User: A phenylalanine sits on a short strand near the N terminus of my target, a barstar domain-containing protein from Catenuloplanes. I have an 86-residue minibinder for that region.

Target: MTHVRPFLEVVVLDAVAASLRARGQRVVRLDASGWTEDGDFHREIAAALDFPDHYGGTLDALTDCLNDLVRQERAKDGLAVAFVGYDGFAEARPATARAALEIIGEWCAAAARHGQHLSCLVQPPIDAPA

Starting binder: NNSGNYKKLGEEKRPGLVITSFLVQTKSGLKKAKLYINIYEEDGELQMPVAVKFDDGSLIGINPADYPPEERSPEKLLLKAVEKLN

How do they fit together?

Advisor: All structures and binding outcomes here are computational predictions, not experimental measurements. That phenylalanine, the target's F7, meets the binder's N38 and P49. N38 also hydrogen-bonds to the target backbone at P6 and L8, and the binder's R14 forms a salt bridge with target E9. Binder residues Y36, A51 and L59 lie against the helix that follows. Each mutant is compared with the baseline, the best design so far.

User: What do L17F and D43N do together?

Advisor: This mutant is far less likely to bind, by the model. L17, on the second strand, rests against target L8 and E9, while loop residue D43 only grazes target T2 and H3. No reliable pose emerges after the edits. The larger ring may crowd the site, but neither edit is tested alone.

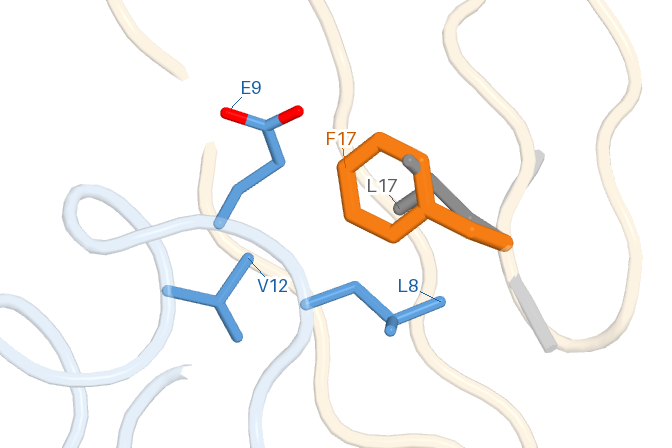
L17F overlaid on the earlier pose near target L8, E9 and V12, with the old side chain gray, the new one orange and target residues blue. These views use one predicted model apiece and draw its polar contacts as dashes; the description keeps to bonds found in a majority of the models.

User: And Q47E, on the fourth strand?

Advisor: The predicted effect is strongly negative, and the complex becomes uncertain. Q47 has no lasting contact with the target, so the contacts don't explain why a negative charge here costs so much.

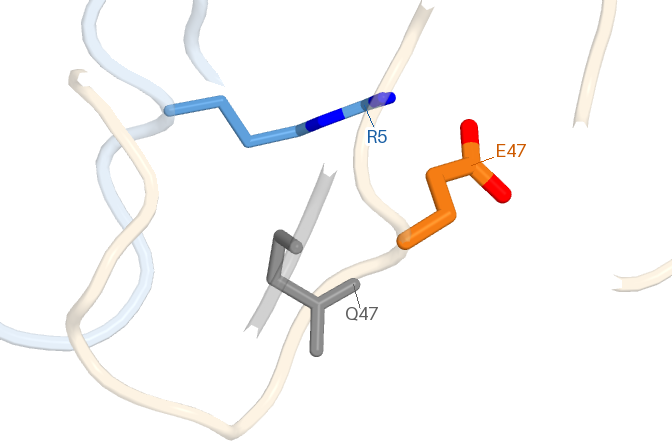
Q47E overlaid on the earlier pose, beside target R5.

User: What about Y40D with G61W?

Advisor: The pair is expected to reduce affinity sharply, leaving no dependable pose. Y40, on the third strand, hydrogen-bonds to target R5 and lies against R5 and P6, a surface aspartate is probably too short to cover. Tryptophan also adds great bulk on the sixth strand, where G61 skims target A15. Either could be responsible.

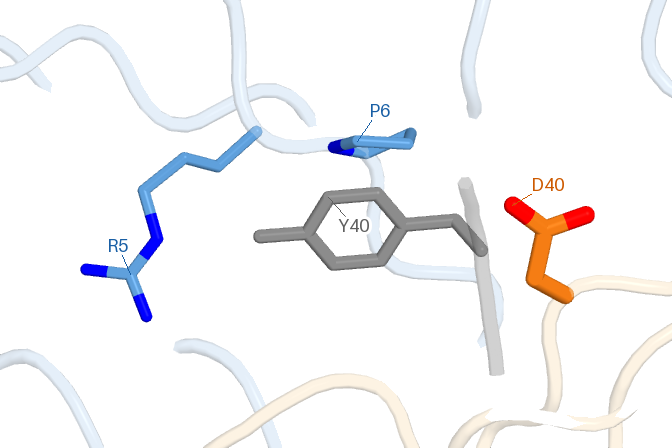
Y40D overlaid on the earlier pose, with target R5 and P6.

User: How does Y40H fare alone?

Advisor: It is expected to be a much weaker binder, and the model cannot place it with confidence. Histidine keeps a ring but is smaller and lacks the hydroxyl, which suggests that tyrosine's reach toward target R5 and P6 matters.

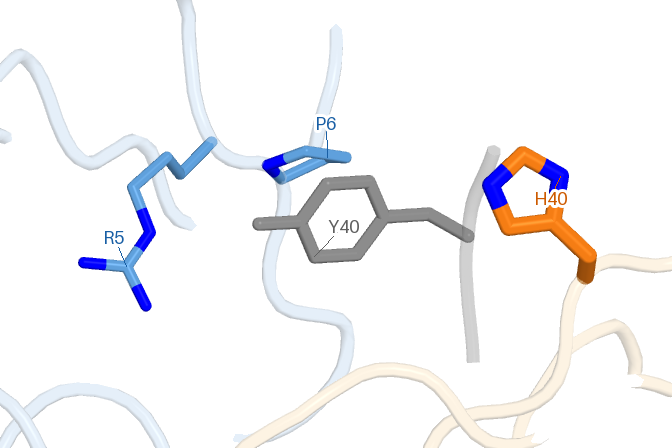
Y40H overlaid on the earlier pose, with target R5 and P6.

User: What happens with E42F, further along that strand?

Advisor: This edit is expected to enhance affinity, and it becomes the baseline. Glutamate only brushes target H3, whereas phenylalanine lies against H3, V4 and R5, probably burying more of the target's N-terminal stretch. The binder's P49 also reaches target V16, although Y40 loses its hydrogen bond to R5.

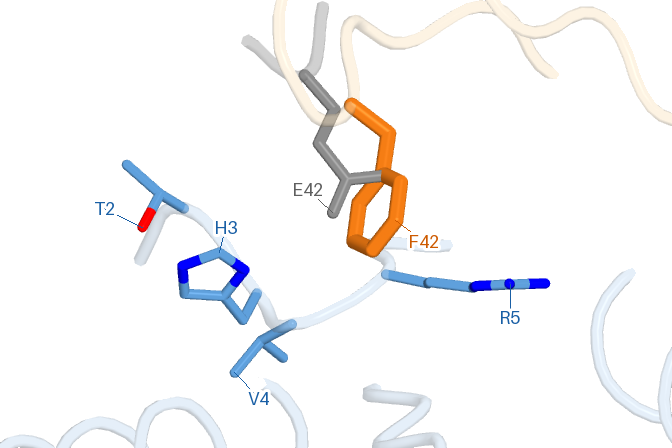
E42F beside target T2, H3, V4 and R5.

User: And adding N38E and G61A?

Advisor: The predicted effect is positive, so both join F42 in the baseline. E38 keeps the contacts with target F7 and V12, and its hydrogen bonds to the target backbone go to L8 and E9 instead of P6 and L8. A carboxylate suits exposed backbone NH groups, which may outweigh having target E9 nearby. A61 sets a methyl group against target A15 and V16.

Elsewhere, the binder's Y40 now bonds to the target backbone at P6 and F7, and its P15 meets target A130, while some packing on target R5, L8 and E9 goes. The credit cannot be divided between the edits.

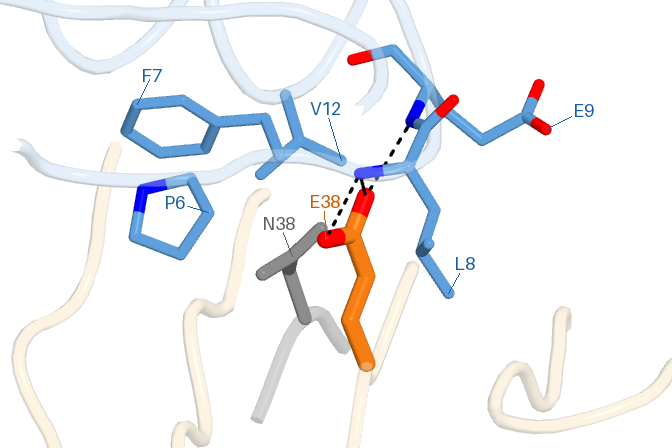
N38E among target P6, F7, L8, E9 and V12.

User: How about L17T with A51I?

Advisor: The model makes binding much less likely. On the fifth strand, I51 adds target A15 to alanine's contact with V12, but the shorter T17 hardly reaches target E9, which leucine covers. The binder's K53 and L59 both lose target V11, and P15 loses target P129. Isoleucine may prop the sheet away from the helix, though threonine could matter as much.

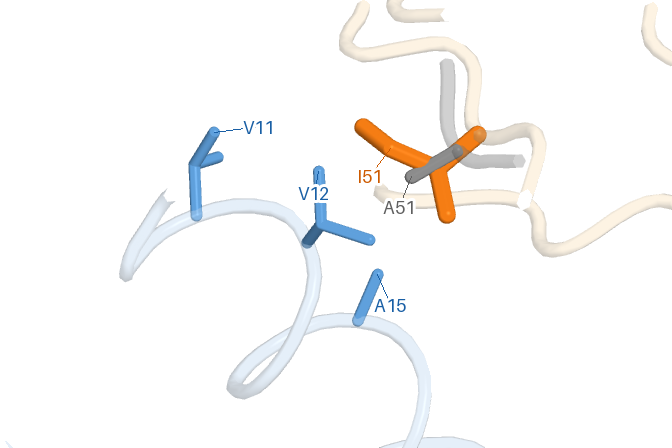
A51I facing target V11, V12 and A15.

User: What does A61E do?

Advisor: It is expected to be a weaker binder. Glutamate keeps the contacts with target A15 and V16 and adds a hydrogen bond to S19, yet the binder's P15 leaves target P129 and A130. A charged group may sit poorly on this greasy patch, and the new bond apparently doesn't compensate.

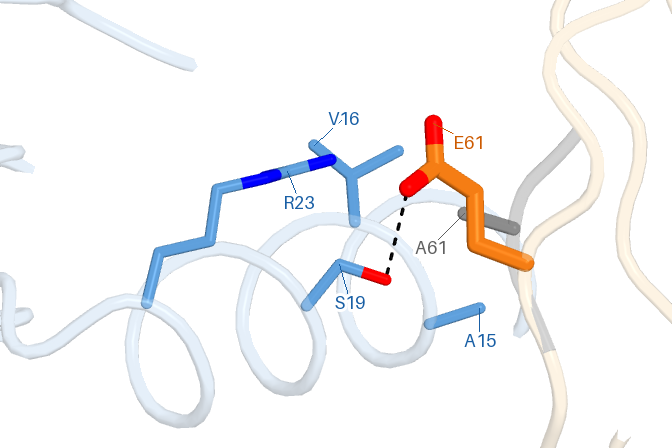
A61E beside target A15, V16, S19 and R23.

User: And Y40R with L59P?

Advisor: Together they are expected to reduce affinity. Y40 bonds to the target backbone and nestles among P6, L8, P125 and P129, while arginine retains only the packing on P6. P59 touches target V11, D14 and A15 as leucine does, though proline can disturb a strand. The binder's P15 and F42 also lose hold of the target's C-terminal tail. Losing the tyrosine ring is a plausible cause, but is not isolated.

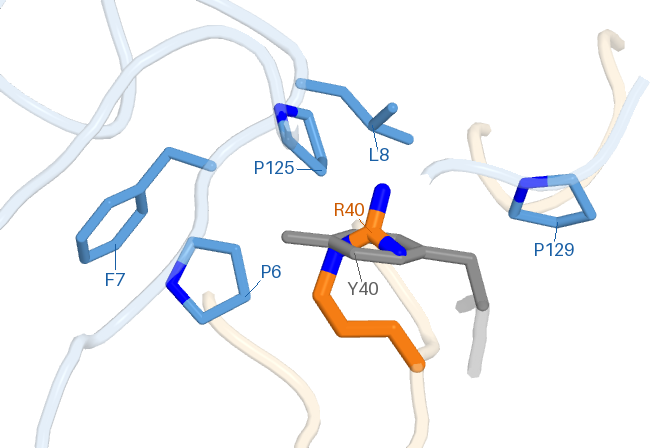
Y40R with target P6, F7, L8, P125 and P129.

User: What about F42E with P49D?

Advisor: Predicted affinity is essentially unchanged, and the baseline stays. E42 trades phenylalanine's packing on target M1, V4, P6 and P125 for a hydrogen bond to the H3 backbone. Loop residue D49 keeps target F7, loses V12 and forms a salt bridge with R5. The new polar contacts may offset the lost packing and the backbone bonds that Y40 gives up.

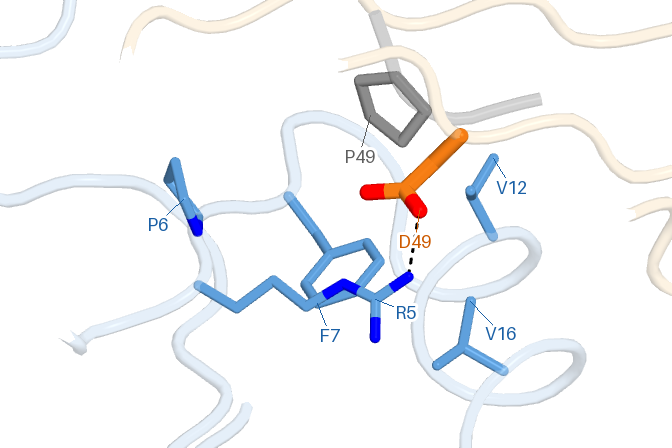
P49D with target R5, P6, F7, V12 and V16.

User: What comes of P15Y and E38M?

Advisor: The predicted effect is very negative, with no trustworthy pose. Methionine cannot reproduce E38's hydrogen bonds to the target backbone at L8 and E9. Tyrosine also replaces a compact, rigid loop residue resting on target P129 and A130. Both changes could contribute.

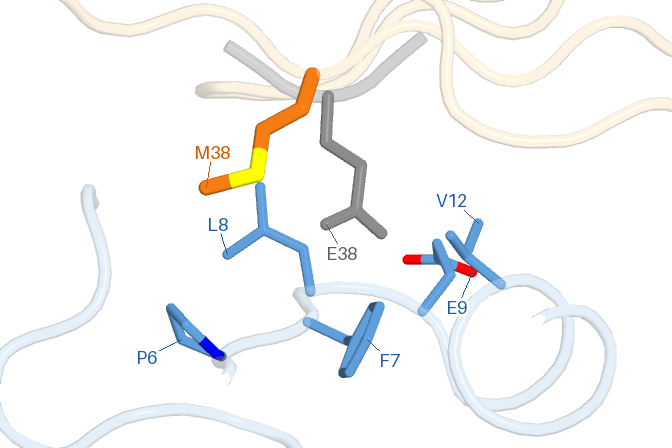
E38M overlaid on the earlier pose, with target P6, F7, L8, E9 and V12.

User: And E38N with F42E?

Advisor: This mutant is far less likely to bind, by the model, and its placement is unresolved. It restores two starting residues, removing the carboxylate by target L8 and E9 and the ring on M1, V4, P6 and P125. Only A61 remains of the accepted edits, and it apparently cannot sustain the gain alone.

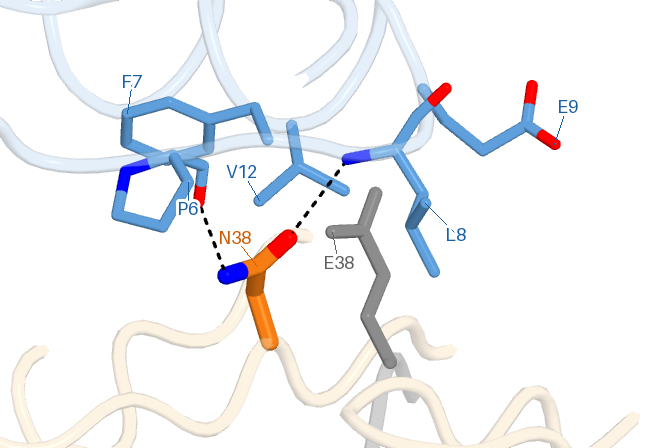
E38N among target P6, F7, L8, E9 and V12.

User: How do D43L and I60M fare?

Advisor: They are expected to give a weaker binder. In the baseline, D43 hydrogen-bonds to the backbone of target M1, while leucine only grazes T2. Position 60, on the sixth strand, makes marginal contact with target A15 either way. The lost bond seems the likelier cause, though the binder's P15, Y40 and K53 also shed contacts.

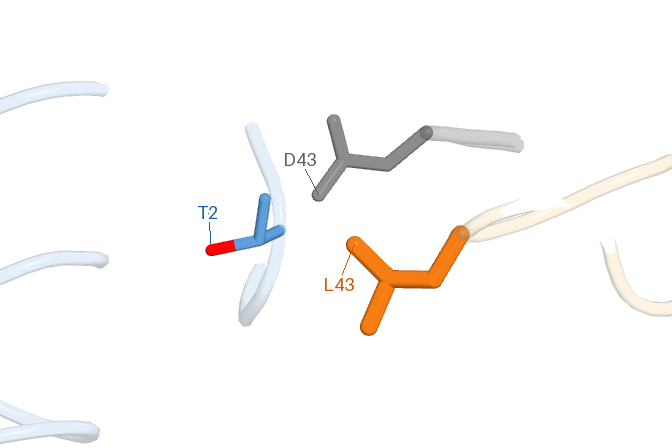
D43L near target T2, with the old binder overlaid on the new pose.

User: What about E38Y with Y40T?

Advisor: A steep drop in affinity is predicted, and no convincing complex forms. Both original residues bond to the target backbone, together spanning P6 to E9. Tyrosine at 38 is probably too bulky for glutamate's place, and threonine at 40 too short to reach target P125 and P129, but their effects are not separated.

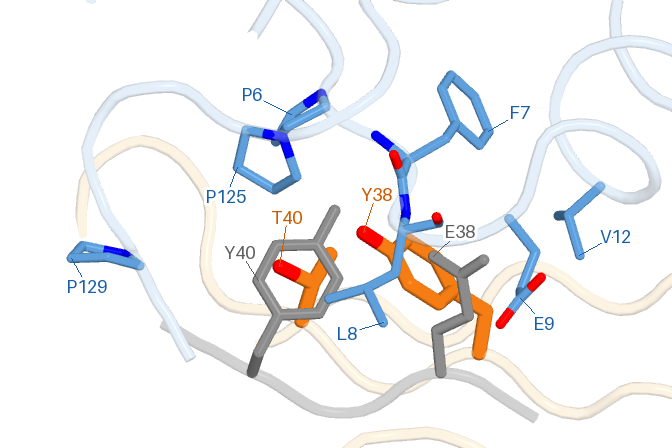
E38Y and Y40T with target P6, F7, L8, E9, V12, P125 and P129.

User: And P15A with A51N?

Advisor: Binding becomes much less likely in the model, which finds no firm pose. Alanine may loosen the loop that meets target P129 and A130, while asparagine puts a polar amide against the nonpolar target V12. Either could do the damage.

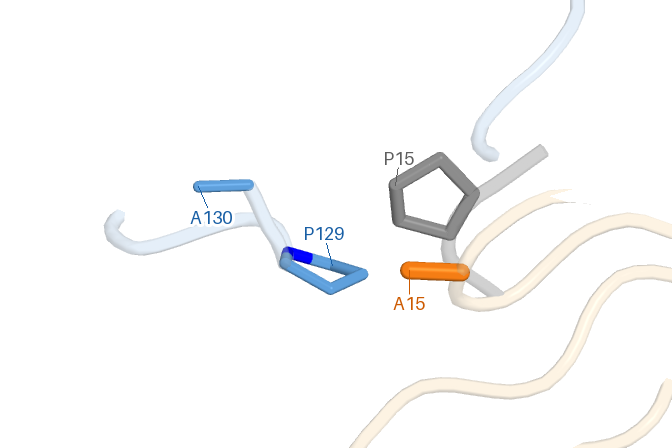
P15A overlaid on the earlier pose, with target P129 and A130.

User: What do Y36L and F42L do?

Advisor: The mutant is expected to be a far weaker binder. L36, on the third strand, keeps tyrosine's contacts with target V11 and V12 and adds E9. L42, however, only skims target M1 and V4 and loses P6 and P125. The binder's Y40 also loses target L8 and its bond to F7. Leucine may cover these surfaces less well than a flat ring, at one position or both.

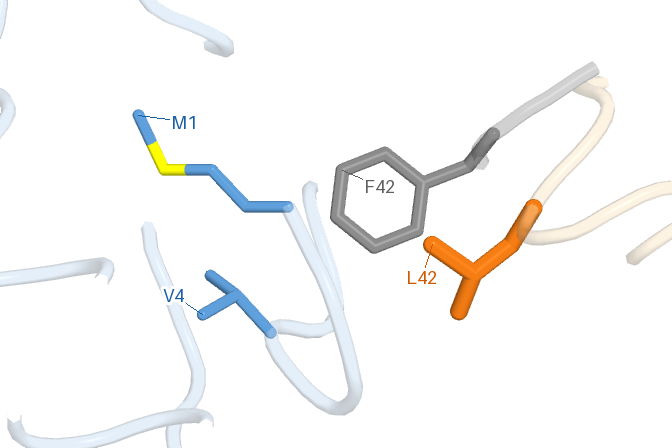
F42L near target M1 and V4, with the old binder overlaid on the new pose.

User: And G16V, in the loop before the second strand?

Advisor: It is expected to reduce affinity greatly. Glycine lightly touches target L8 and P129, and valine makes no stable contact. The pose shifts, the binder's R14 loses its salt bridge with target E9, and P15 moves from target P129 and A130 to L8. The loop probably needs a backbone shape that glycine allows and branched valine resists.

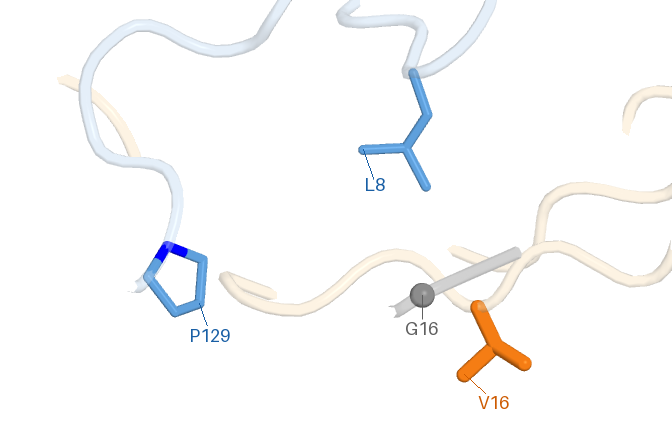
G16V with target L8 and P129.

User: Which design is best overall, and what does this target want?

Advisor: The best carries N38E, E42F and G61A. It is expected to be a much stronger binder than the start, and its interface is predicted with confidence.

Final binder: NNSGNYKKLGEEKRPGLVITSFLVQTKSGLKKAKLYIEIYEFDGELQMPVAVKFDDGSLIAINPADYPPEERSPEKLLLKAVEKLN

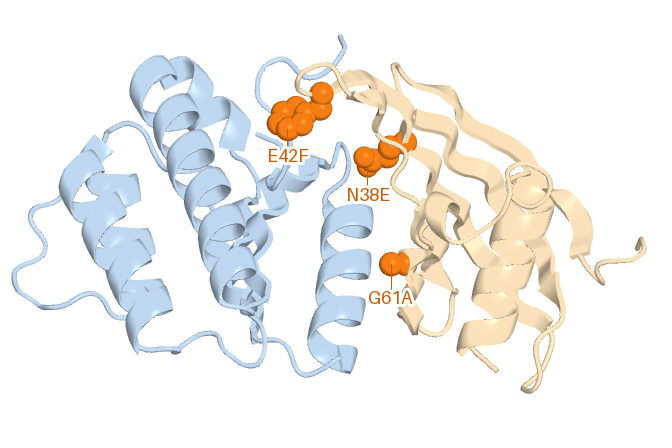
The final complex, with the target pale blue, the binder pale orange and side chains that differ from the start as orange spheres.

The predictions favor a binder whose third strand carries the interface. They prefer glutamate at 38 and tyrosine at 40, bonding to the target backbone from P6 to E9, and phenylalanine at 42, covering the target's N-terminal residues. Glutamate at 42 with aspartate at 49 is a comparable polar alternative.

Against the target's helix, the favored design has small alanines at 51 and 61, flanked by Y36 and L59. It keeps the binder's R14, P15, G16 and L17 to meet target E9 and the C-terminal tail, and D43 to bond to target M1.

Single edits argue against valine at 16, histidine at 40 and glutamate at 47 or 61. Paired edits argue, less firmly, against larger residues at 51, tryptophan at 61 and replacing the hydrogen-bonding side chains at 38 or 43 with nonpolar ones.